Biochemist: This site on the nickel metallochaperone HypA mixes charged and hydrophobic side chains across a helix, a loop and a strand. How does an antibody cover the greasy parts while satisfying the polar groups beside them?

The target is: MHDTFLNERIYEALLELCQKNKILKLNKVNIVVNMDSHISENSLREYFGERNNKIFGNWTEIIVEKQDVGKLNAVIKSIEGESSNE

The starting Fv is: VH: EVQLVESGGGLVKPGGSLRLSCAASGFTFSTYIMHWVRQTPEKRLEWVATIFQNPSNTYFPDSVKGRFTISRDNAKNSLYLQMNSLRAEDTAVYYCARLRKDLQVLRTNVFEVWGQGTTVTVSS VL: DIVMTQTPLSLSVTPGQPASISCKSSQRYVDSNGNGEVNWYLQKPGQSPQLLIYYVSNRASGVPDRFSGSGSGTDFTLKISRVEAEDVGVYYCMQGLGPSATFGGGTKVEIK

Co-folded model of the target and the binder:
């Protein structure tokens, strides 16, 4: 089963985090997924690349770590980017 | 105040169609994942549809897949459920529901806000 | 498919006494913290369901602290430390493992 549900949840959460923190260009995101997850840097990059998003895209460094964070869960651990500071 | 108000329920014969509406107010509708949940006459609760902020992303249980479609009109703050090929087992009170936003626990569905419900009866 | 089994089906409680409702999942859940994805809802007479507890043990806004949730793996419990008249209704557990959501069959709580 492709995990389109979780990919879209990650995408929308990341977009909202960037907007809340006034990030204009996202340079790096660290995402933690559960040990048995099929989510990878490549799968997320492909999924994000199908979107027309000016904040994050193929320039964004995506780091996926696998940890025991609860079955089927994912967490956005950190984001780093260029902000407006306003 | 956050509100969800369903409408469009009624009596319909098996094989018929019905379109439910949910009017949302008091929050930024376009930024929320929305759901339909139904309650059968036996008082069982059943999830029946989910739609993401991107309306092309929709999910259904096998029991309604192919017969129901979910849509939204963000300009009208409205959520819809199109029900086709209705069966007696589709008889229920239908609620629209708003997903609890959580930016750090991403897999879990939590139905934080519920409407008042609209009754659909499928009977000969 | 996940099945959520609630016990008891109904419960009649003297006001001020504790109540406990069990919810068992057919699918084992394992994490390092023992947390599950179980939520609890209350449907008071004539009303829509309302969220009580999310992520096993977190009370929703406005929910009194006499309500508590616990559990891990396949076994989850909702406790009411002192039942009050306004606690009457049907309690549902739910596993909200997206994309799906699966409810238990409900537990009716009444006052003697």
């Amino acid at each position: 089963m492709h995990d389109t549900f979780l990919n879209e949840r990650i995408y929308e959460a990341l977009l909202e985090l960037c907007q809340k923190n006034k990030i204009l260009k996202l340079n790096k995101v660290n995402i933690v997924v559960n040990m048995d997850s099929h989510i990878s840097e490549n799968s997320l990059r492909e999924y994000f690349g199908e979107r027309n998003n000016k904040i994050f895209g193929n320039w964004t460094e995506i780091i996926v770590e696998k940890q025991d964070v609860g079955k089927l869960n994912a967490v956005i651990k950190s984001i780093e980017g260029e902000s407006s500071n306003e | 105040e956050v509100q969800l108000v369903e409408s469009g329920g009624g009596l319909v014969k098996p094989g018929g169609s019905l379109r439910l509406s949910c009017a949302a107010s008091g929050f930024t509708f376009s930024t929320y994942i929305m759901h339909w949940v139904r309650q059968t006459p036996e008082k069982r609760l059943e999830w029946v549809a989910t739609i993401f902020q991107n309306p092309s992303n929709t999910y259904f249980p096998d029991s309604v897949k192919g017969r129901f479609t979910i849509s939204r009109d963000n300009a009208k703050n409205s959520l819809y459920l199109q029900m086709n090929s209705l069966r007696a087992e589709d008889t229920a009170v239908y609620y629209c529901a708003r997903l609890r936003k959580d930016l750090q626990v991403l897999r879990t569905n939590v139905f934080e806000v519920w409407g008042q419900g609209t009754t659909v009866t499928v009977s000969s | 498919d996940i099945v959520m089994t609630q016990t008891p089906l109904s419960l009649s409680v003297t006001p001020g006494q504790p109540a406990s409702i069990s919810c068992k999942s057919s699918q084992r859940y394992v994490d390092s913290n023992g947390n599950g994805e179980v939520n609890w809802y209350l449907q008071k007479p004539g009303q829509s369901p309302q969220l009580l507890i999310y992520y096993v043990s977190n009370r929703a806004s406005g929910v009194p602290d006499r309500f508590s949730g616990s559990g891990s793996g396949t076994d989850f419990t909702l406790k009411i430390s002192r039942v009050e008249a306004e606690d009457v209704g049907v309690y549902y557990c739910m596993q909200g493992l997206g994309p799906s959501a699966t409810f238990g069959g409900g537990t009716k709580v009444e006052i003697k």

Structural biologist: Every structure and effect here comes from computation, with nothing measured. Numbering runs sequentially along each chain. Antibody residues carry VH or VL, and all others are the target's.

Biochemist: Is VH N57H a gain-of-affinity swap?

Structural biologist: Yes, predicted affinity improves, making this the running best. In CDR-H2, VH His57 still rests against target Glu8 but loses asparagine's hydrogen bond. The benefit may arise elsewhere, as VH Ile33 meets Arg9 and VH Leu106 gains contact with Ile76 and a backbone hydrogen bond to Ala74.

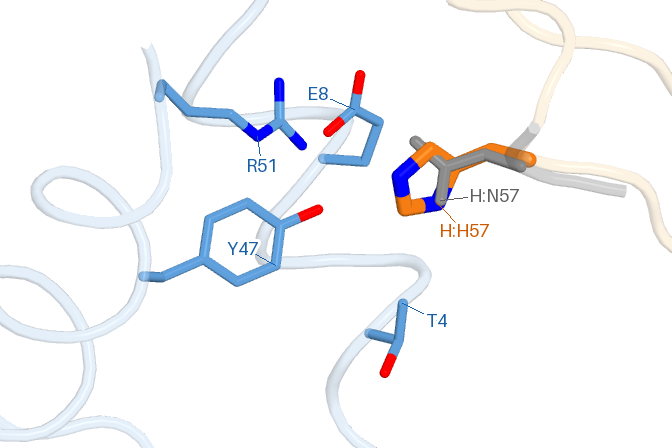
VH N57H is shown near Glu8, with the old side chain gray, the new one orange and target residues blue. These views use one predicted model apiece and draw its polar contacts as dashes; only those that persist from model to model count as bonds in the text.

Biochemist: Would VH F52W hurt the antibody's grip?

Structural biologist: Yes, modelled binding is far weaker. VH Phe52 in CDR-H2 nestles against Phe5, Glu8 and Arg9 on the target helix. Tryptophan yields no reliable pose, so I can only infer that its larger ring doesn't fit.

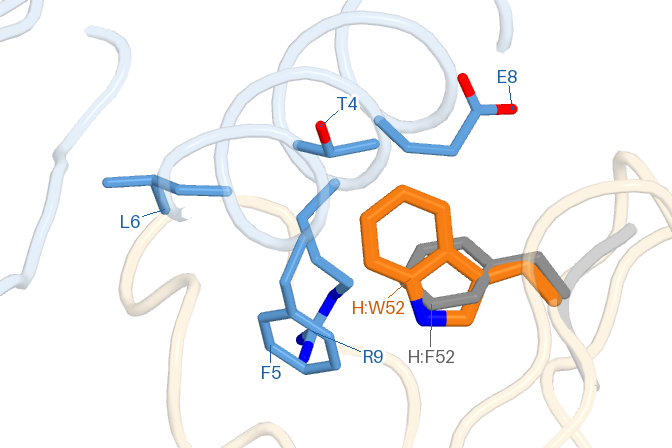
VH F52W is laid onto the earlier pose beside target Phe5, Glu8 and Arg9.

Biochemist: With VH I33V, is binding tightened or loosened?

Structural biologist: Loosened greatly, the prediction says. Valine is one carbon smaller, and this CDR-H1 position no longer holds contact with target Arg9. VH Leu106 also loses Ile76 and its backbone bond to Ala74, suggesting that a small gap unsettles the wider interface.

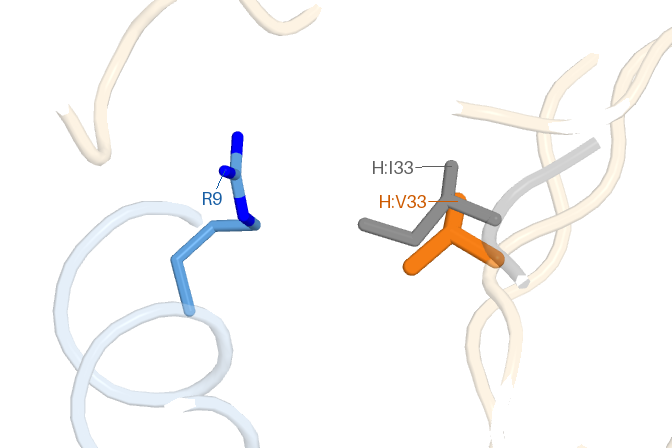
VH I33V is shown beside target Arg9.

Biochemist: Does VH L106Y improve binding?

Structural biologist: No, it makes predicted binding far worse. This CDR-H3 leucine sits among target Ile10, Ala74 and Ile76. Tyrosine gives up those contacts and the backbone bond to Ala74, and the pose shifts. The hydrophobic patch probably cannot accommodate a long, polar-tipped ring.

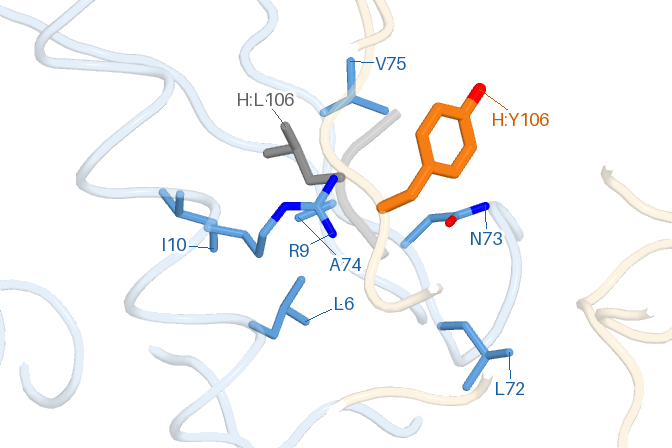
VH L106Y is shown among target Arg9, Ile10, Asn73 and Ala74.

Biochemist: Any binding benefit from VH T31N?

Structural biologist: No benefit or harm is predicted. The CDR-H1 threonine only grazes target Glu16, and asparagine finds no lasting partner, so little seems to be at stake.

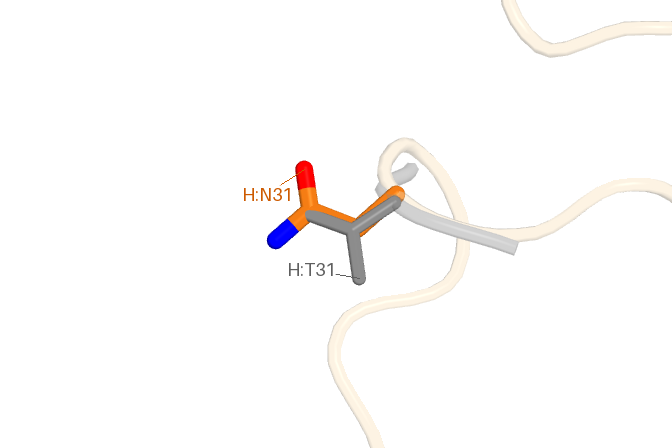
VH T31N is shown with no target residue near enough to draw.

Biochemist: Does VH L103Q bring a gain in affinity?

Structural biologist: No, it reduces computed affinity. VH Leu103 in CDR-H3 lies across target Ala13, Glu16 and Leu17, and glutamine keeps none of those contacts. An amide presumably suits this largely nonpolar stretch of helix poorly.

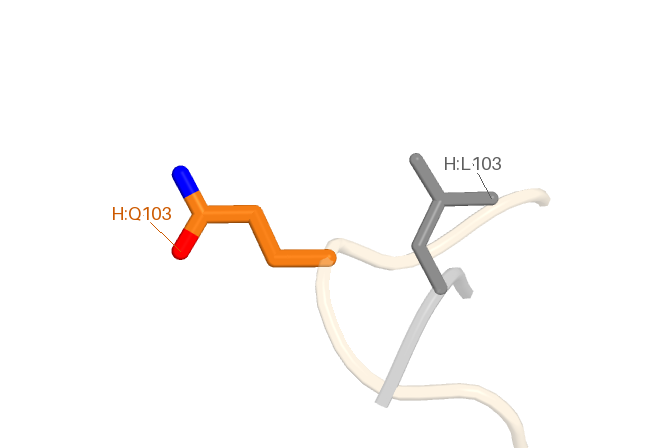
VH L103Q is shown with the old binder laid onto the new pose and no target residue near enough to draw.

Biochemist: Would VH T108P weaken the hold on HypA?

Structural biologist: No, it is expected to strengthen it greatly, and this becomes the running best. Threonine's backbone bond to target Arg9 goes, and proline merely brushes Asn73. Nearby, though, VH Leu103 reaches Lys20 and VH Gln104 adds a hydrogen bond to the Ile76 backbone. Proline restricts backbone motion, so it may hold CDR-H3 in a favorable shape.

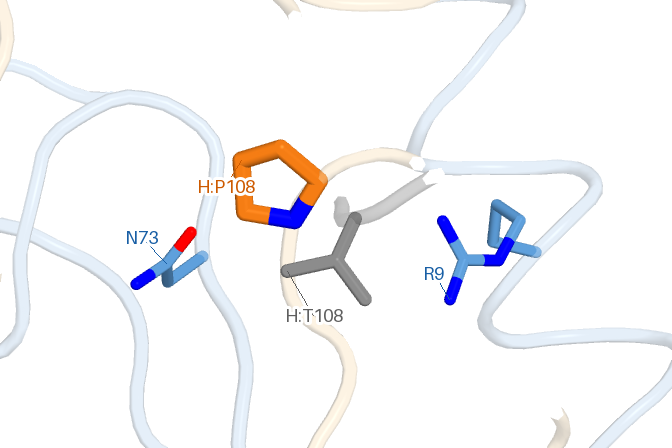
VH T108P is shown near target Arg9 and Asn73.

Biochemist: Does VH L99E tighten or loosen binding?

Structural biologist: Seemingly neither, as modelled. The CDR-H3 leucine hardly reaches target Arg9, whereas glutamate forms a salt bridge with it. The cost of stripping water from both charges may cancel the attraction.

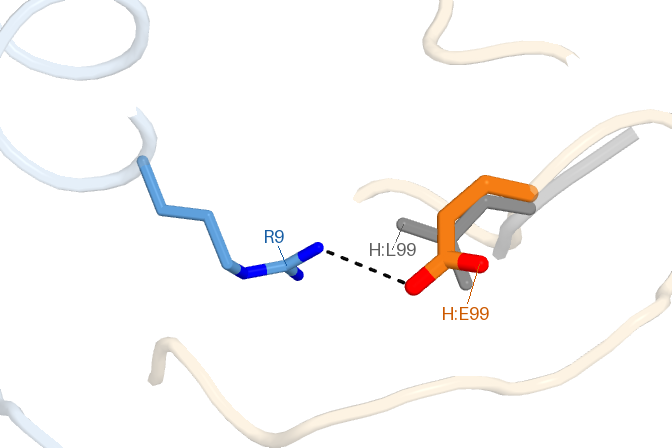
VH L99E is shown beside target Arg9.

Biochemist: Does VH Q53L + VH H57V + VH L99E + VL Y29L improve binding?

Structural biologist: No, the prediction is roughly neutral. VH Leu53 keeps contact with target Glu12 and adds a backbone hydrogen bond, VH Val57 stays against Glu8, and VH Glu99 pairs with Arg9. In CDR-L1, VL Leu29 loses tyrosine's contact with Lys71. Gains and losses may balance.

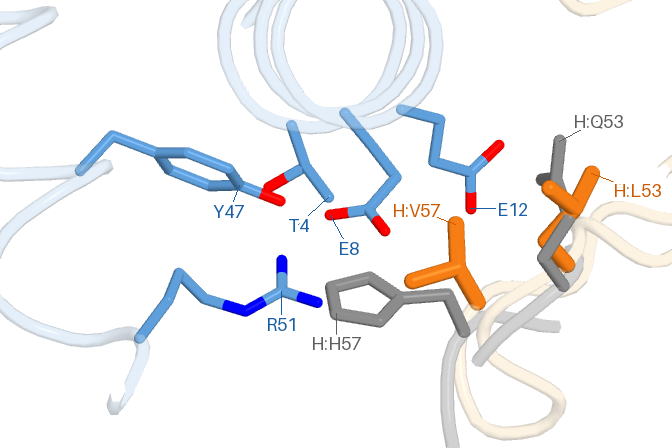
VH H57V + VH Q53L are shown near target Glu8 and Glu12.

Biochemist: Any benefit from VH H57N?

Structural biologist: None predicted, and no harm. Asparagine stays against target Glu8 and restores the hydrogen bond. Histidine's earlier advantage apparently depends on the surrounding sequence, which now includes VH Pro108.

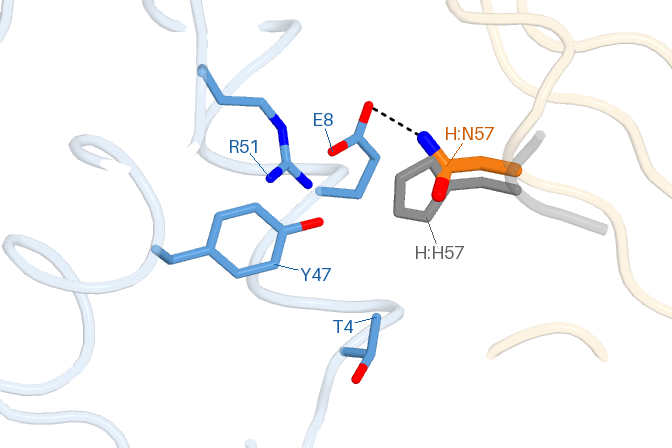
VH H57N is shown near target Thr4, Glu8, Tyr47 and Arg51.

Biochemist: Is VH Q104G a gain-of-affinity swap?

Structural biologist: No, predicted affinity falls. Glycine preserves backbone pairing with target Ile76, but loses glutamine's side-chain hydrogen bond to that strand and its contact with Leu17. It may also make CDR-H3 floppier.

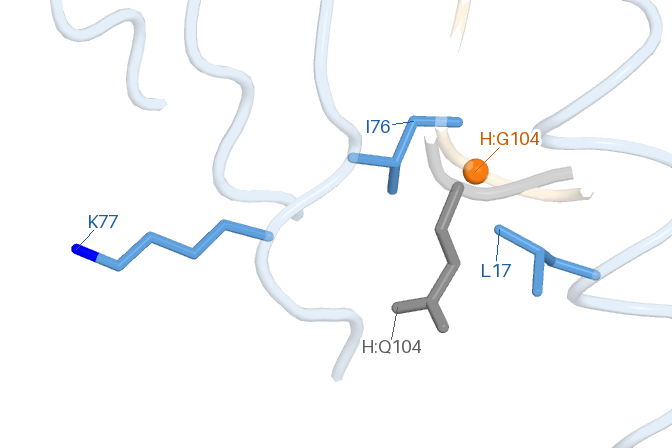
VH Q104G is shown beside target Leu17, Ile76 and Lys77.

Biochemist: Would VH Q104Y + VL Y29G + VL E37R + VL G98N hurt the grip?

Structural biologist: Yes, computed binding weakens sharply. Beforehand, VH Gln104 engages target Leu17 and Ile76, VL Tyr29 meets Lys71, VL Glu37 skims Asn73, and VL Gly98 skims Phe5 and Leu72. The new design cannot be placed with confidence, so no single swap can be blamed.

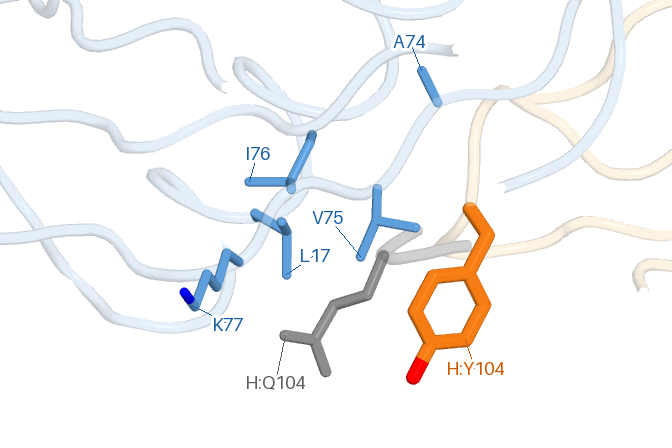
VH Q104Y is laid onto the earlier pose near target Leu17, Val75 and Ile76.

Biochemist: With VH T31R + VH L99D + VL D31K + VL P99V, is binding tighter or looser?

Structural biologist: Looser, by the look of the prediction. VH Arg31 and VH Asp99 make salt bridges to target Glu16 and Arg9, respectively, but the new arginine also approaches positive Lys20. VL Lys31 loses aspartate's faint contact with Val69 and Gly70, while VL Val99 still meets Phe5. Repulsion may contribute, though this design doesn't isolate it.

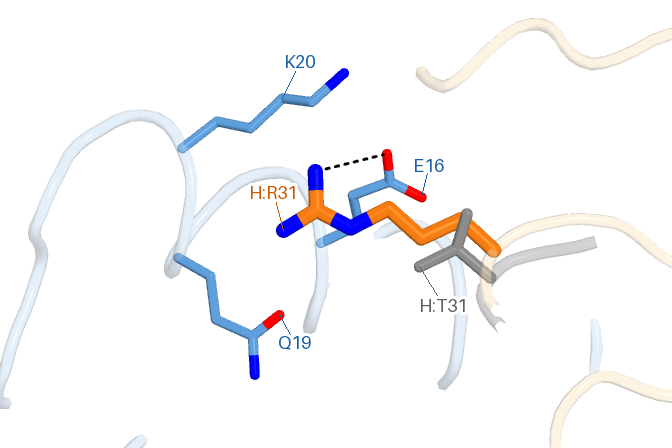
VH T31R is shown near target Glu16, Gln19 and Lys20.

Biochemist: Does VH L106W improve binding?

Structural biologist: No, modelled binding is far worse. Leucine here fits among target Arg9, Ile10, Ala13 and Ala74, while tryptophan leaves no trustworthy pose. Together with the tyrosine result, that suggests too little room for bulky aromatics.

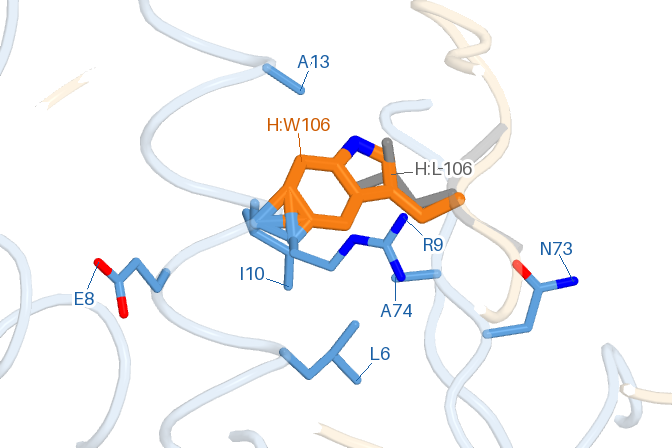
VH L106W is shown among target Arg9, Ile10, Ala13 and Ala74.

Biochemist: Any binding benefit from VH H57N + VH L99E + VH R107K + VL Y29L?

Structural biologist: Yes, a predicted benefit, and all these swaps enter the running best. VH Asn57 stays against target Glu8, VH Glu99 bridges to Arg9, and VH Lys107 keeps arginine's backbone bond to Arg9 and contact with Asn73. VL Leu29 releases Lys71, which VL Leu97 picks up in place of Leu72. VH Leu106 also gains Ile76, and VH Pro108 meets Phe5. That repacking may help, but the credit belongs to the combination.

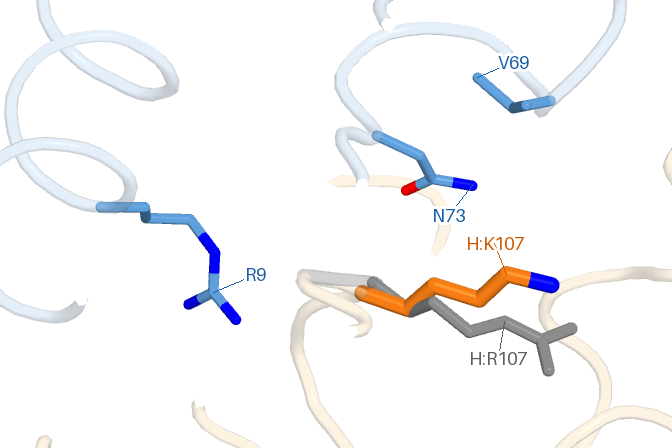
VH R107K is shown near target Arg9, Val69 and Asn73.

Biochemist: Does VH T31S raise affinity?

Structural biologist: No, computed affinity is about the same. Serine grazes target Glu16 just as threonine does, so the methyl group appears dispensable.

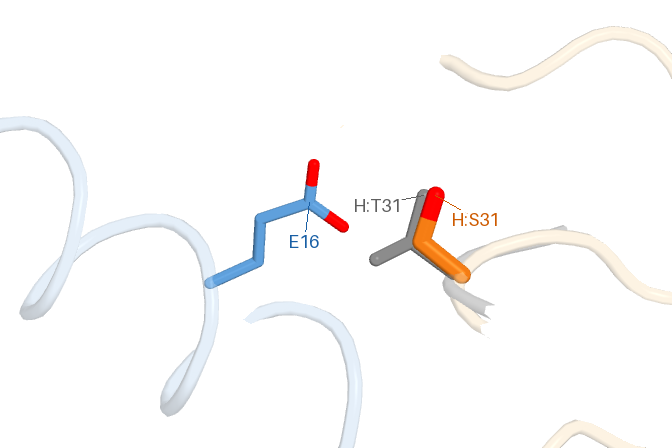
VH T31S is shown beside target Glu16.

Biochemist: Would VH F52H + VH Y59P + VL S32G + VL P99R hurt the grip?

Structural biologist: Yes, binding is expected to weaken. VH His52 and VH Pro59 keep their predecessors' helix contacts, and VL Arg99 adds a hydrogen bond to target His2. VL Gly32 holds Asp68 only through the backbone, losing serine's side-chain bond, and VH Pro108 leaves Phe5. More polar surroundings may suit Phe5 poorly, but the swaps' effects can't be separated.

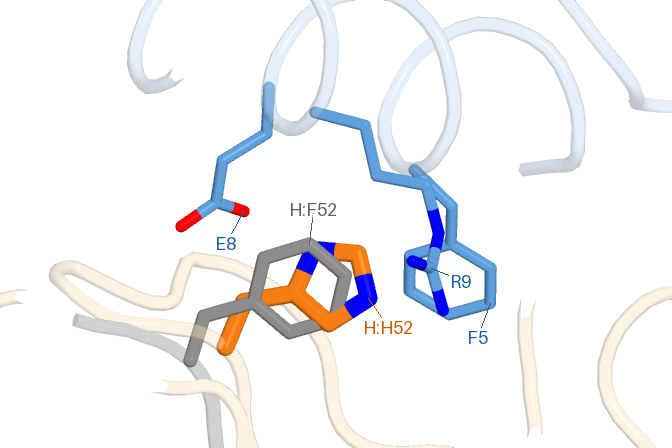
VH F52H is shown against target Phe5, Glu8 and Arg9.

Biochemist: Which design ranks highest overall?

Structural biologist: The one carrying VH L99E + VH R107K + VH T108P + VL Y29L, with VH position 57 back at asparagine. Its interface is confidently modelled, and its predicted binding is far better than the start's.

Its sequence is: VH: EVQLVESGGGLVKPGGSLRLSCAASGFTFSTYIMHWVRQTPEKRLEWVATIFQNPSNTYFPDSVKGRFTISRDNAKNSLYLQMNSLRAEDTAVYYCARERKDLQVLKPNVFEVWGQGTTVTVSS VL: DIVMTQTPLSLSVTPGQPASISCKSSQRLVDSNGNGEVNWYLQKPGQSPQLLIYYVSNRASGVPDRFSGSGSGTDFTLKISRVEAEDVGVYYCMQGLGPSATFGGGTKVEIK

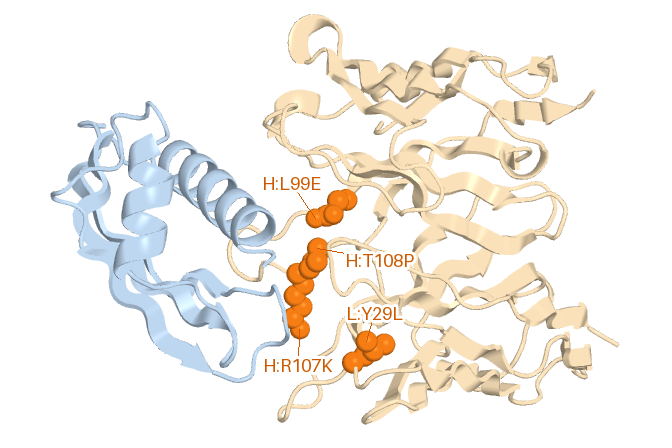
The whole complex shows the target in pale blue and the binder in pale orange, with side chains that differ from the start as orange spheres.

Biochemist: So what does this target want from a binder?

Structural biologist: The predictions favor closely fitted hydrophobic side chains along the helix: VH Phe52 against Phe5, VH Leu103 over Ala13 and Leu17, and VH Leu106 between Ile10 and Ile76, with isoleucine preferred to valine at VH 33. They also favor proline at VH 108 and a CDR-H3 that hydrogen-bonds to the target backbone at Ala74 and Ile76, helped by the VH Gln104 side chain.

VH Glu99 and VH Lys101 complement target Arg9 and Glu16, although adding a salt bridge is not enough to improve predicted binding. VH 57 accepts histidine or asparagine once the proline is present, and VH 31 tolerates small polar residues. The predictions argue against tryptophan at VH 52, bulky aromatics at VH 106, a polar amide at VH 103 and glycine at VH 104.